# Nanobody mutations against a USP8 dimerisation domain-containing protein

The target is a USP8 dimerisation domain-containing protein from Gnathostomata.

Target sequence: MGDPSDVSLTPEERVRALTKKGSSVEVSDDVPPRRYFRSGMELIRMAHVYTEEGNIEHAFILYNKYITLFIEKLPKHREYKTANIPEKKDTLKKLKDIAFPQAEILKKALLKRFELEYSNYLLKKKEEEEALVQEQSRQRALDAERVRVADMLRRQREQEQFSAFEEMIRRQDLEKERHKVLLEFATPSDLCMYMCVADKKCLHSDPCDRSKAVWRA

Starting nanobody, numbered sequentially along the chain: QVQLVESGGGLVQAGGSLRLSCAVSGRIGNSSFMGWFRQAPGKEREFVATIIFFRDTTLYADSVKGRFTISRDTAKNMVFLQMNSLKIEDTALYYCAVRENLDDFDFGDEDNYDYWGQGTQVTVSS

Folding the sequences together gives this model.
């Protein structure tokens, strides 16, 4: 059942909920039908008081209860047609002159108020949706930046790995050339001389005699 | 002055459906109510359904409850009676009637209706 105070409901749904509250009137066949006419006098009096106080929701509910009681419920009472009820004519006059007109006036006033409240609800919801879209767009931009940076770092690592691989190949080629040159030398002295020239610090242990390290100066 | 024109009657097989229309000429207020009545040959006219314009409150005879639906179109000034699951005993001349002002609480009493249409025939065959 809709809550008539729920501003997310349409104005028509809210009025329907209030009307439904006015439809909850009980009539017992065990109660003389005339007694309900006295209850009706109190309903319409109270509805008038609520109207004067500006409590149009409660006034609307009470006028609807009055209408429900006399139009929908009480005519189905077992004794209704046979009972002597002098209050019928006055009640019909009050329905015609007061209850129906006032219920219609209050319905229109409630619809106008609920339309304003619904419009404000839709505006607030639109603002929330726009904020969510902006946050999602900002998050997508951040995620795209993270992907871009990660991809850039990956390319950088791949570049470094490729450069390291190229350097490894270059060093392998240099070792092959150096080995080829060494196979052309005839004596260990030639090899020792070559190492001394390349380093300028002759580190002789076994294959080179210090007396043979006549490298220039 | 209110005038009522019924339409939509006809011949239908048992179990079938028909929709009756009542076009209202003239102005009718929110305290008005309209009803459908029917009269089978050799029988008294009997209440079928009524709708009270203020809240579209509906009342039905026990014999049609759950099978017939009364409704209205405020913009077109029309009242409708949707008749489903029709039975042979539903065969009758169907009248639309209106009361402009609330002067009695007995909505099923034909004496409380001020204006009547000419009627439309509904015949349900086996």

All structures and effects on binding described here are computed, and none has been tested by experiment.

## Positions across the three CDR loops

Round 1 tests S31G in CDR1, which is predicted to be inconsequential for binding. The starting design has no reliable placement on the target, so its contacts cannot serve as a baseline. In the variant, G31 only grazes target F100, having no side chain to lay against the ring. The starting design remains the parent, the best design so far and the basis for the next mutation.

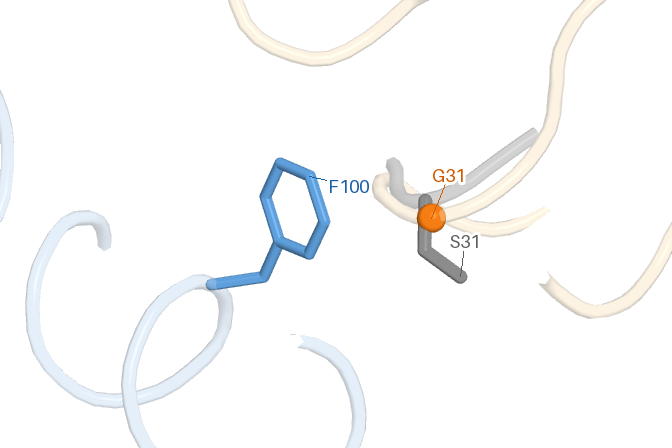
S31G near target F100, with the old side chain in gray, the new one in orange and target residues in blue. Here and below, any dashes link polar atoms that lie close in one sampled model; a bond that most other predictions lack is treated as absent in the text.

In round 2, L59D+F105L is introduced into the parent and produces no net change in predicted binding. CDR2 gains a negative charge, and an aromatic ring in CDR3 gives way to a smaller aliphatic group. Neither design docks convincingly, so the tie says little about either position, and the parent is kept.

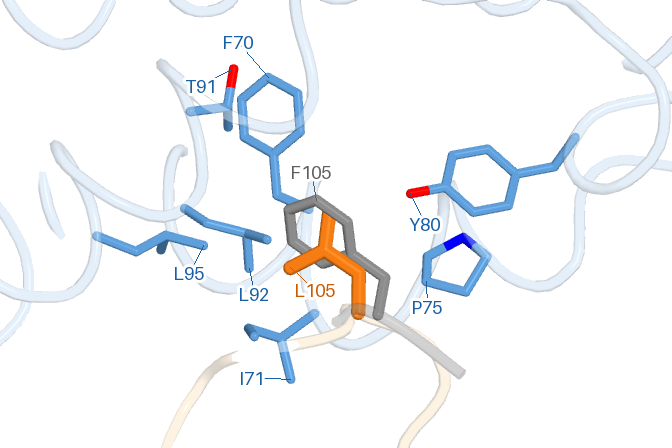
F105L with target F70, I71, P75, Y80, T91, L92 and L95.

In the presence of F54V+N101W, tested in round 3, modelled binding appears diminished. The pair removes an aromatic ring from CDR2 and adds a large one to CDR3. With the binding mode still uncertain, no contact accounts for the loss, and both mutations are dropped.

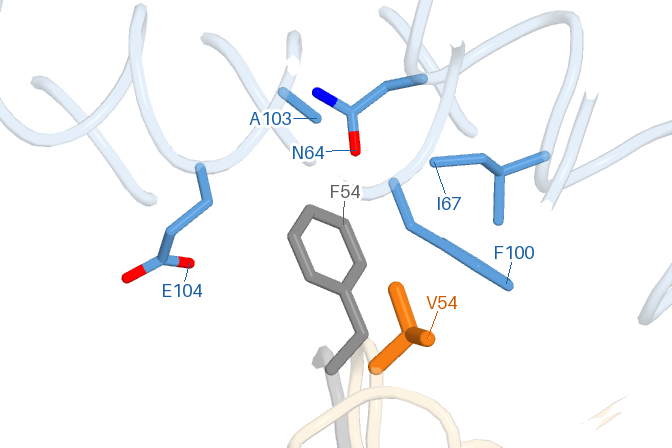
F54V with target N64, I67, F100, A103 and E104.

The round 4 variant, D103M+F105A, is judged worse than the parent in predicted binding. Within CDR3, methionine replaces an acid and alanine replaces a phenyl-bearing side chain. Losing that hydrophobic bulk could be costly, but the model is too uncertain to show it. The parent stands.

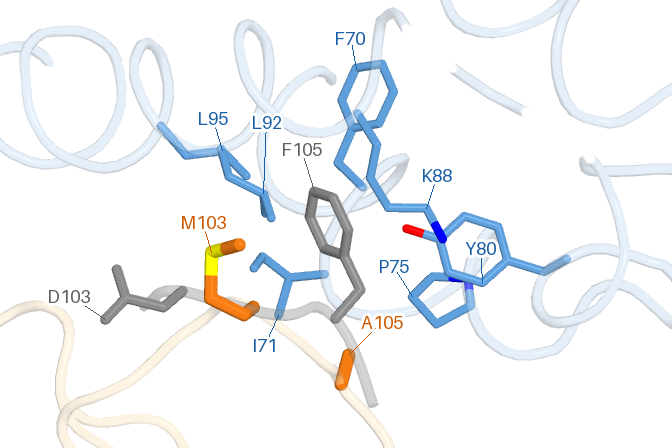
F105A and D103M with target F70, I71, P75, Y80, K88, L92 and L95.

Against the parent, R55N+D103W in round 5 is predicted to leave binding essentially unchanged. Each mutation replaces a charged residue with a neutral one. N55 in CDR2 rests against target T19, while W103 in CDR3 only brushes target L92 and K96, making little use of its large ring. Neither is carried forward.

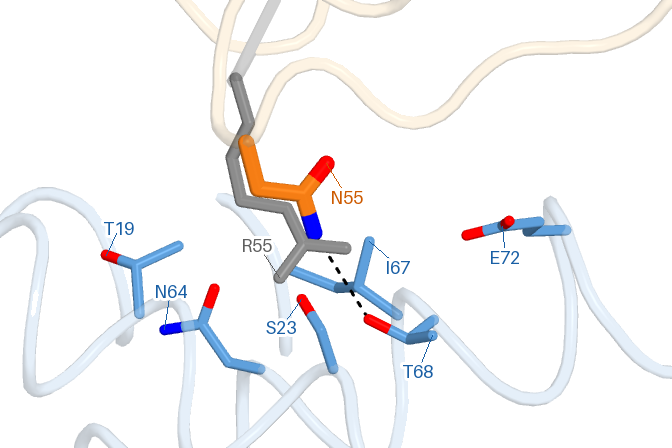
R55N with target T19, S23, N64, I67, T68 and E72.

For binding to the target, S31Y+D106Q in round 6 is predicted to be harmful. It enlarges a small CDR1 residue and removes a negative charge from CDR3. This variant also lacks a dependable pose, which leaves the cause open, and it is discarded.

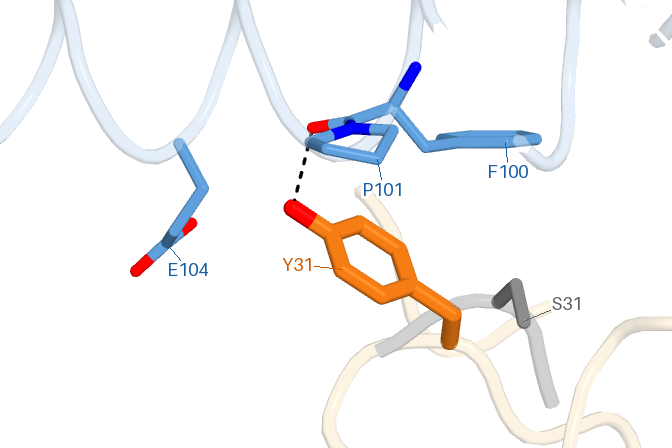
S31Y with target F100, P101 and E104.

## CDR2 and CDR1 beside the target helices

Introduced into the parent in round 7, T57S produces a gain in computed binding. The nanobody now has a defined placement, in which S57 of CDR2 lies against target E72 and hydrogen bonds to it. Serine keeps the hydroxyl of threonine but lacks its methyl group, which may ease the approach to the carboxylate. The gain belongs to this single mutation, although the earlier uncertain pose prevents a direct comparison of contacts. The T57S variant becomes the parent.

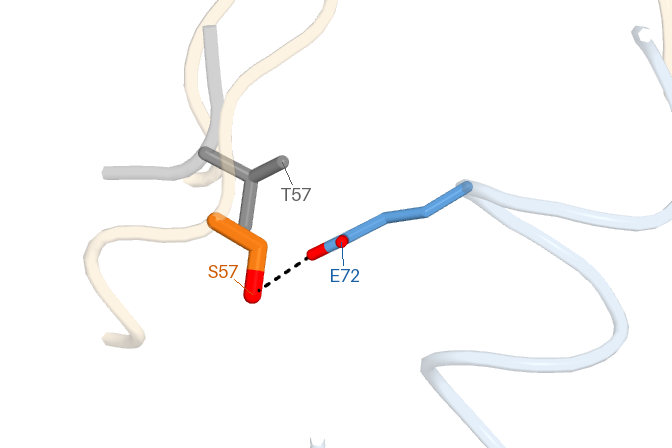
T57S with target E72.

With N30S+R55L present in round 8, predicted binding appears enhanced. In the parent, R55 hydrogen bonds to target N64 and T68, forms a salt bridge with target E72 and lies against target I67. L55 gives up the polar interactions and packs against I67 and T68. In CDR1, N30 skims target F100, P101 and E104, whereas S30 skims only E104.

Elsewhere, binder F54 gains packing against target F60, I67 and F100, while binder L102 loses its contact with target K96. A plausible reading is that better hydrophobic seating of CDR2 outweighs the lost polar bonds, which must compete with water. The contributions of the two mutations are not separated, and both enter the new parent.

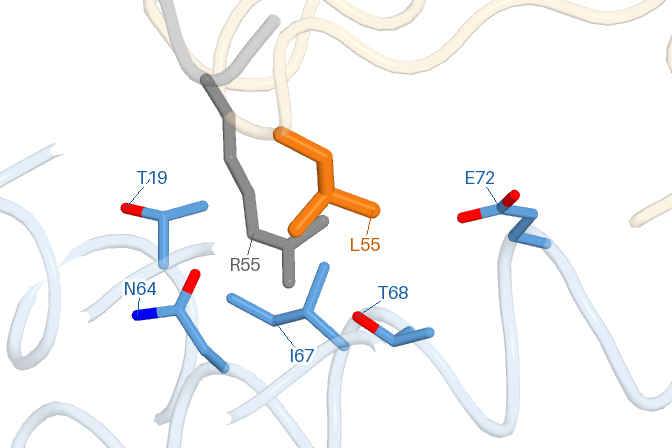
R55L with target T19, N64, I67, T68 and E72.

## CDR3 and the neighboring loops

The round 9 variant, S30Q+F105W, is judged worse than the parent in modelled binding. The longer Q30 reaches target E104 and hydrogen bonds to target K107. In CDR3, however, F105 had occupied a largely hydrophobic pocket lined by target F70, I71, Y80, K88, L92 and L95, and W105 retains only Y80, K88 and L92. The indole may be too large to sit as the phenyl ring does, offsetting any benefit from Q30. The parent is retained.

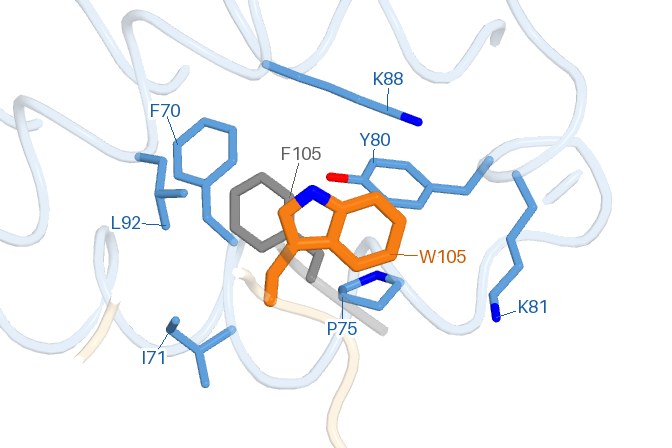
F105W with target F70, I71, P75, Y80, K81, K88 and L92.

Against the parent, L55S+F107L in round 10 is predicted to leave the nanobody a poorer binder. S55 hydrogen bonds to target E72 but gives up the leucine's packing on target I67 and T68. In CDR3, F107 had lain against target I71 and P75, whereas L107 makes only a glancing contact with I71. Binder F54 gains a contact with target N64, and binder L102 gains one with target L92. These additions apparently fail to compensate for reduced nonpolar contact at the mutated positions, and the pair is not kept.

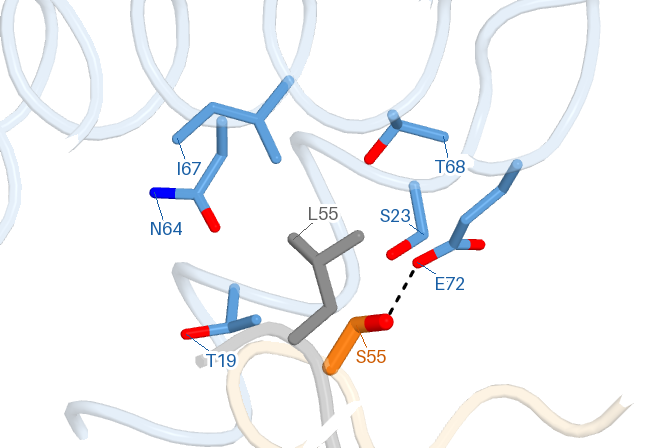
L55S with target T19, S23, N64, I67, T68 and E72.

In round 11, S31L+F105Y is predicted to be harmful to binding. L31 meets target F100 as serine did, gaining no new partner. Y105 hydrogen bonds to the backbone of target K88 and reaches target P75, but loses target I71 and Y80 from the pocket.

The changes extend further: binder L102 packs against target K96 and binder D103 forms a salt bridge with it, while binder L55 loses target T68 and binder F107 loses target P75. Accommodating the hydroxyl may disturb the surrounding fit, although L31 could also be responsible. The parent stays in place.

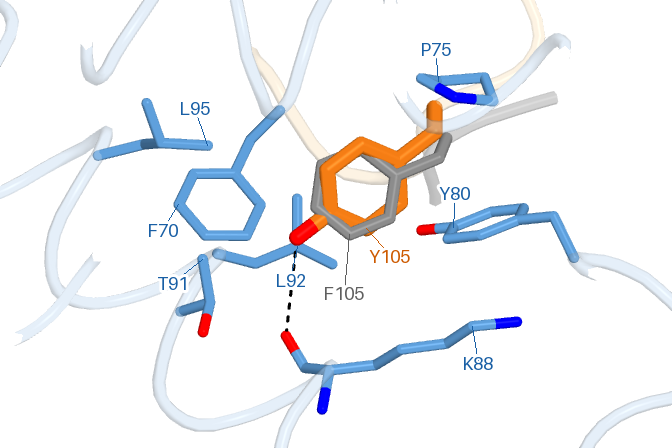
F105Y with target F70, P75, Y80, K88, T91, L92 and L95.

Introduced into the parent in round 12, D104T produces no net change in expected binding. Both aspartate and threonine at this CDR3 position make only marginal contact with target L92, suggesting that the charge contributes little. D104 is kept.

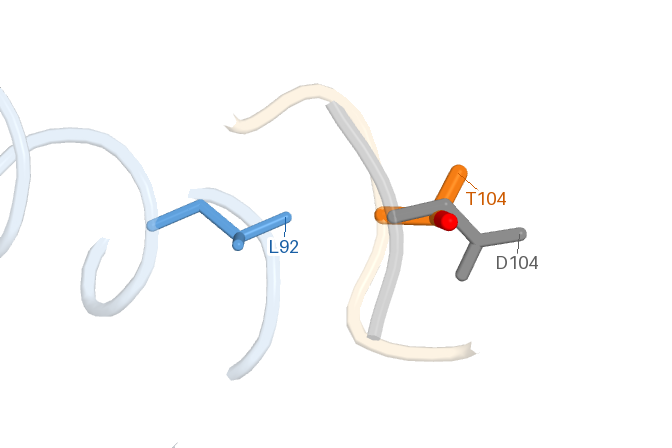
D104T with target L92.

## The loops around target I71 and F100

In the presence of S31N+F33Y, tested in round 13, predicted binding appears greatly diminished. In the parent, the CDR1 residues S31 and F33 rest on target F100 and I71, respectively. The variant no longer has a credible docked position. Adding polar bulk next to these hydrophobic side chains may disrupt the fit, but the model cannot show which mutation matters more. Both are rejected.

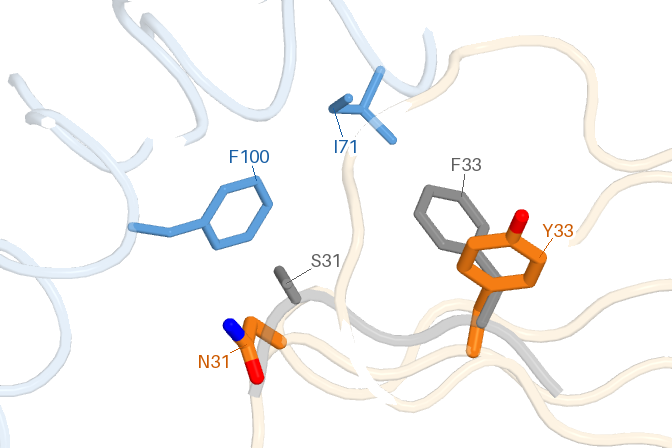
S31N and F33Y with target I71 and F100.

The round 14 variant, F54W+F107L, is judged far better than the parent in computed binding. W54 in CDR2 preserves the phenylalanine's packing against target F60, I67, F100 and A103, extends to target E104 and K107, and hydrogen bonds to target N64. An indole suits such a site because it offers both a broad nonpolar face and an NH donor.

Binder L107, as in round 10, gives up packing on target I71 and P75 for a faint contact with I71. The contacts therefore point to W54 as the likelier source of the gain, although it is not tested alone. Both mutations pass into the new parent.

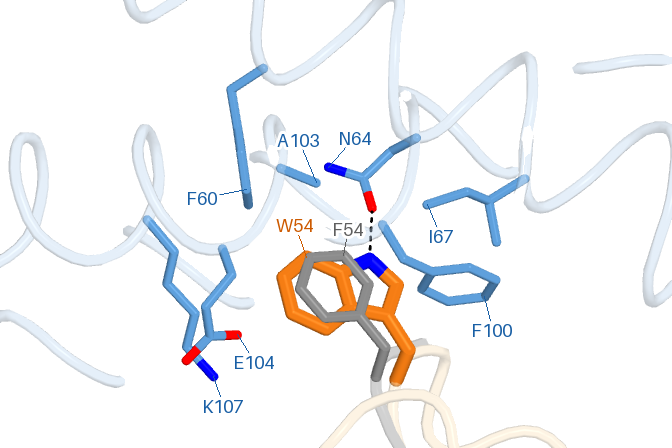
F54W with target F60, N64, I67, F100, A103, E104 and K107.

## The CDR3 periphery and the CDR1–CDR2 face

Against the parent, D111N in round 15 is predicted to leave binding about the same. Neither residue at this CDR3 position has a persistent contact with the target, consistent with its charge being unimportant. Binder L102 picks up contacts with target I71 and L92 without an evident benefit, and the mutation is not adopted.

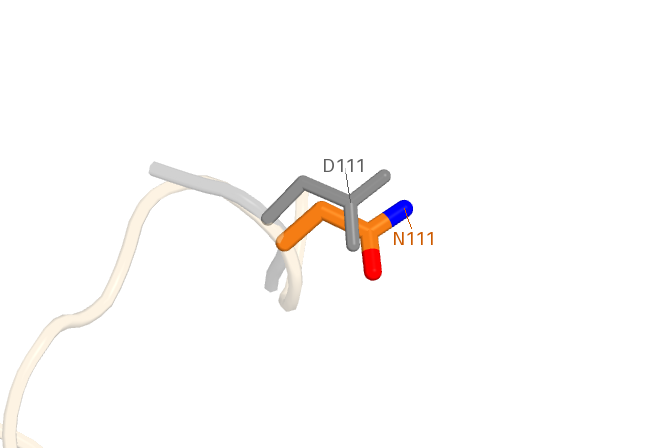
D111N, with no target residue close enough to be drawn.

For binding to the target, S31P+L55K in round 16 is predicted to be severely harmful. P31 still lies against target F100. K55 keeps the leucine's contact with target I67, loses T68, reaches T19 and N64, and forms a salt bridge with E72.

Around them, binder F33 moves from target I71 to F100, binder I52 also loses I71, and binder S30 loses a hydrogen bond to target E104. Binder W54 gains a backbone hydrogen bond with target K107, and binder L107 packs against I71. The rearrangement could reflect proline constraining CDR1, the charged lysine shifting CDR2, or both. The parent is retained.

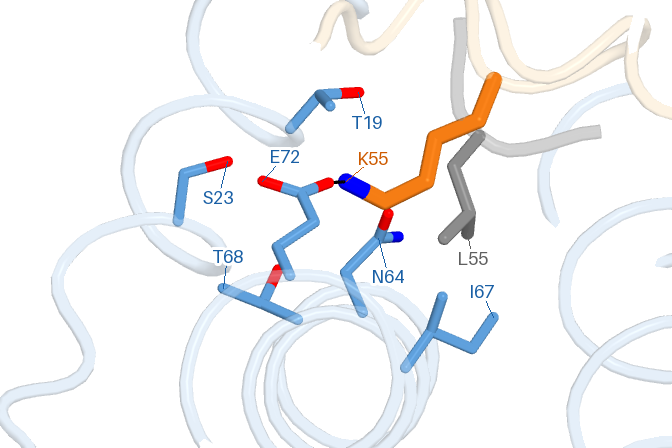
L55K with target T19, S23, N64, I67, T68 and E72, the old binder superimposed on the new pose.

## What the predictions favor at this interface

The best design overall is the round 14 variant, N30S+F54W+R55L+T57S+F107L relative to the start. It is predicted to bind far better than the starting nanobody, with moderate confidence in the modelled interface.

Its sequence: QVQLVESGGGLVQAGGSLRLSCAVSGRIGSSSFMGWFRQAPGKEREFVATIIFWLDSTLYADSVKGRFTISRDTAKNMVFLQMNSLKIEDTALYYCAVRENLDDFDLGDEDNYDYWGQGTQVTVSS

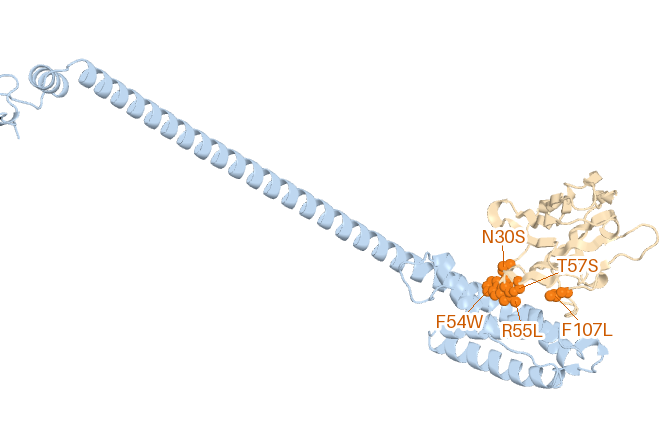
The whole final complex, with the target in pale blue, the binder in pale orange and side chains that differ from the start as orange spheres.

The predictions favor two aromatic anchors on the target's helices. At binder position 54, tryptophan covers the patch around target F60, I67, F100 and A103 and hydrogen bonds to target N64. At binder position 105, phenylalanine fills the pocket formed by target F70, P75, Y80, K88, T91, L92 and L95. Variants with tryptophan or tyrosine there fare worse, although each carries a second mutation.

Between the anchors, the models favor nonpolar side chains: binder L55 on target I67 and T68, binder F33 and I52 on target I71, and binder L102 on target L95 and F100. Short polar residues complete the interface, with binder S57 and S30 hydrogen bonding to target E72 and E104, and binder D106 pairing with target K81. Binder positions 104 and 111 tolerate loss of their charge.

The predictions argue against enlarging binder S31 beside target F100, since every variant that does so fares worse, albeit always with another mutation. They also discourage trading leucine at binder position 55 for a polar or charged partner of target E72. On this surface, a new hydrogen bond or salt bridge does not appear to repay lost hydrophobic packing.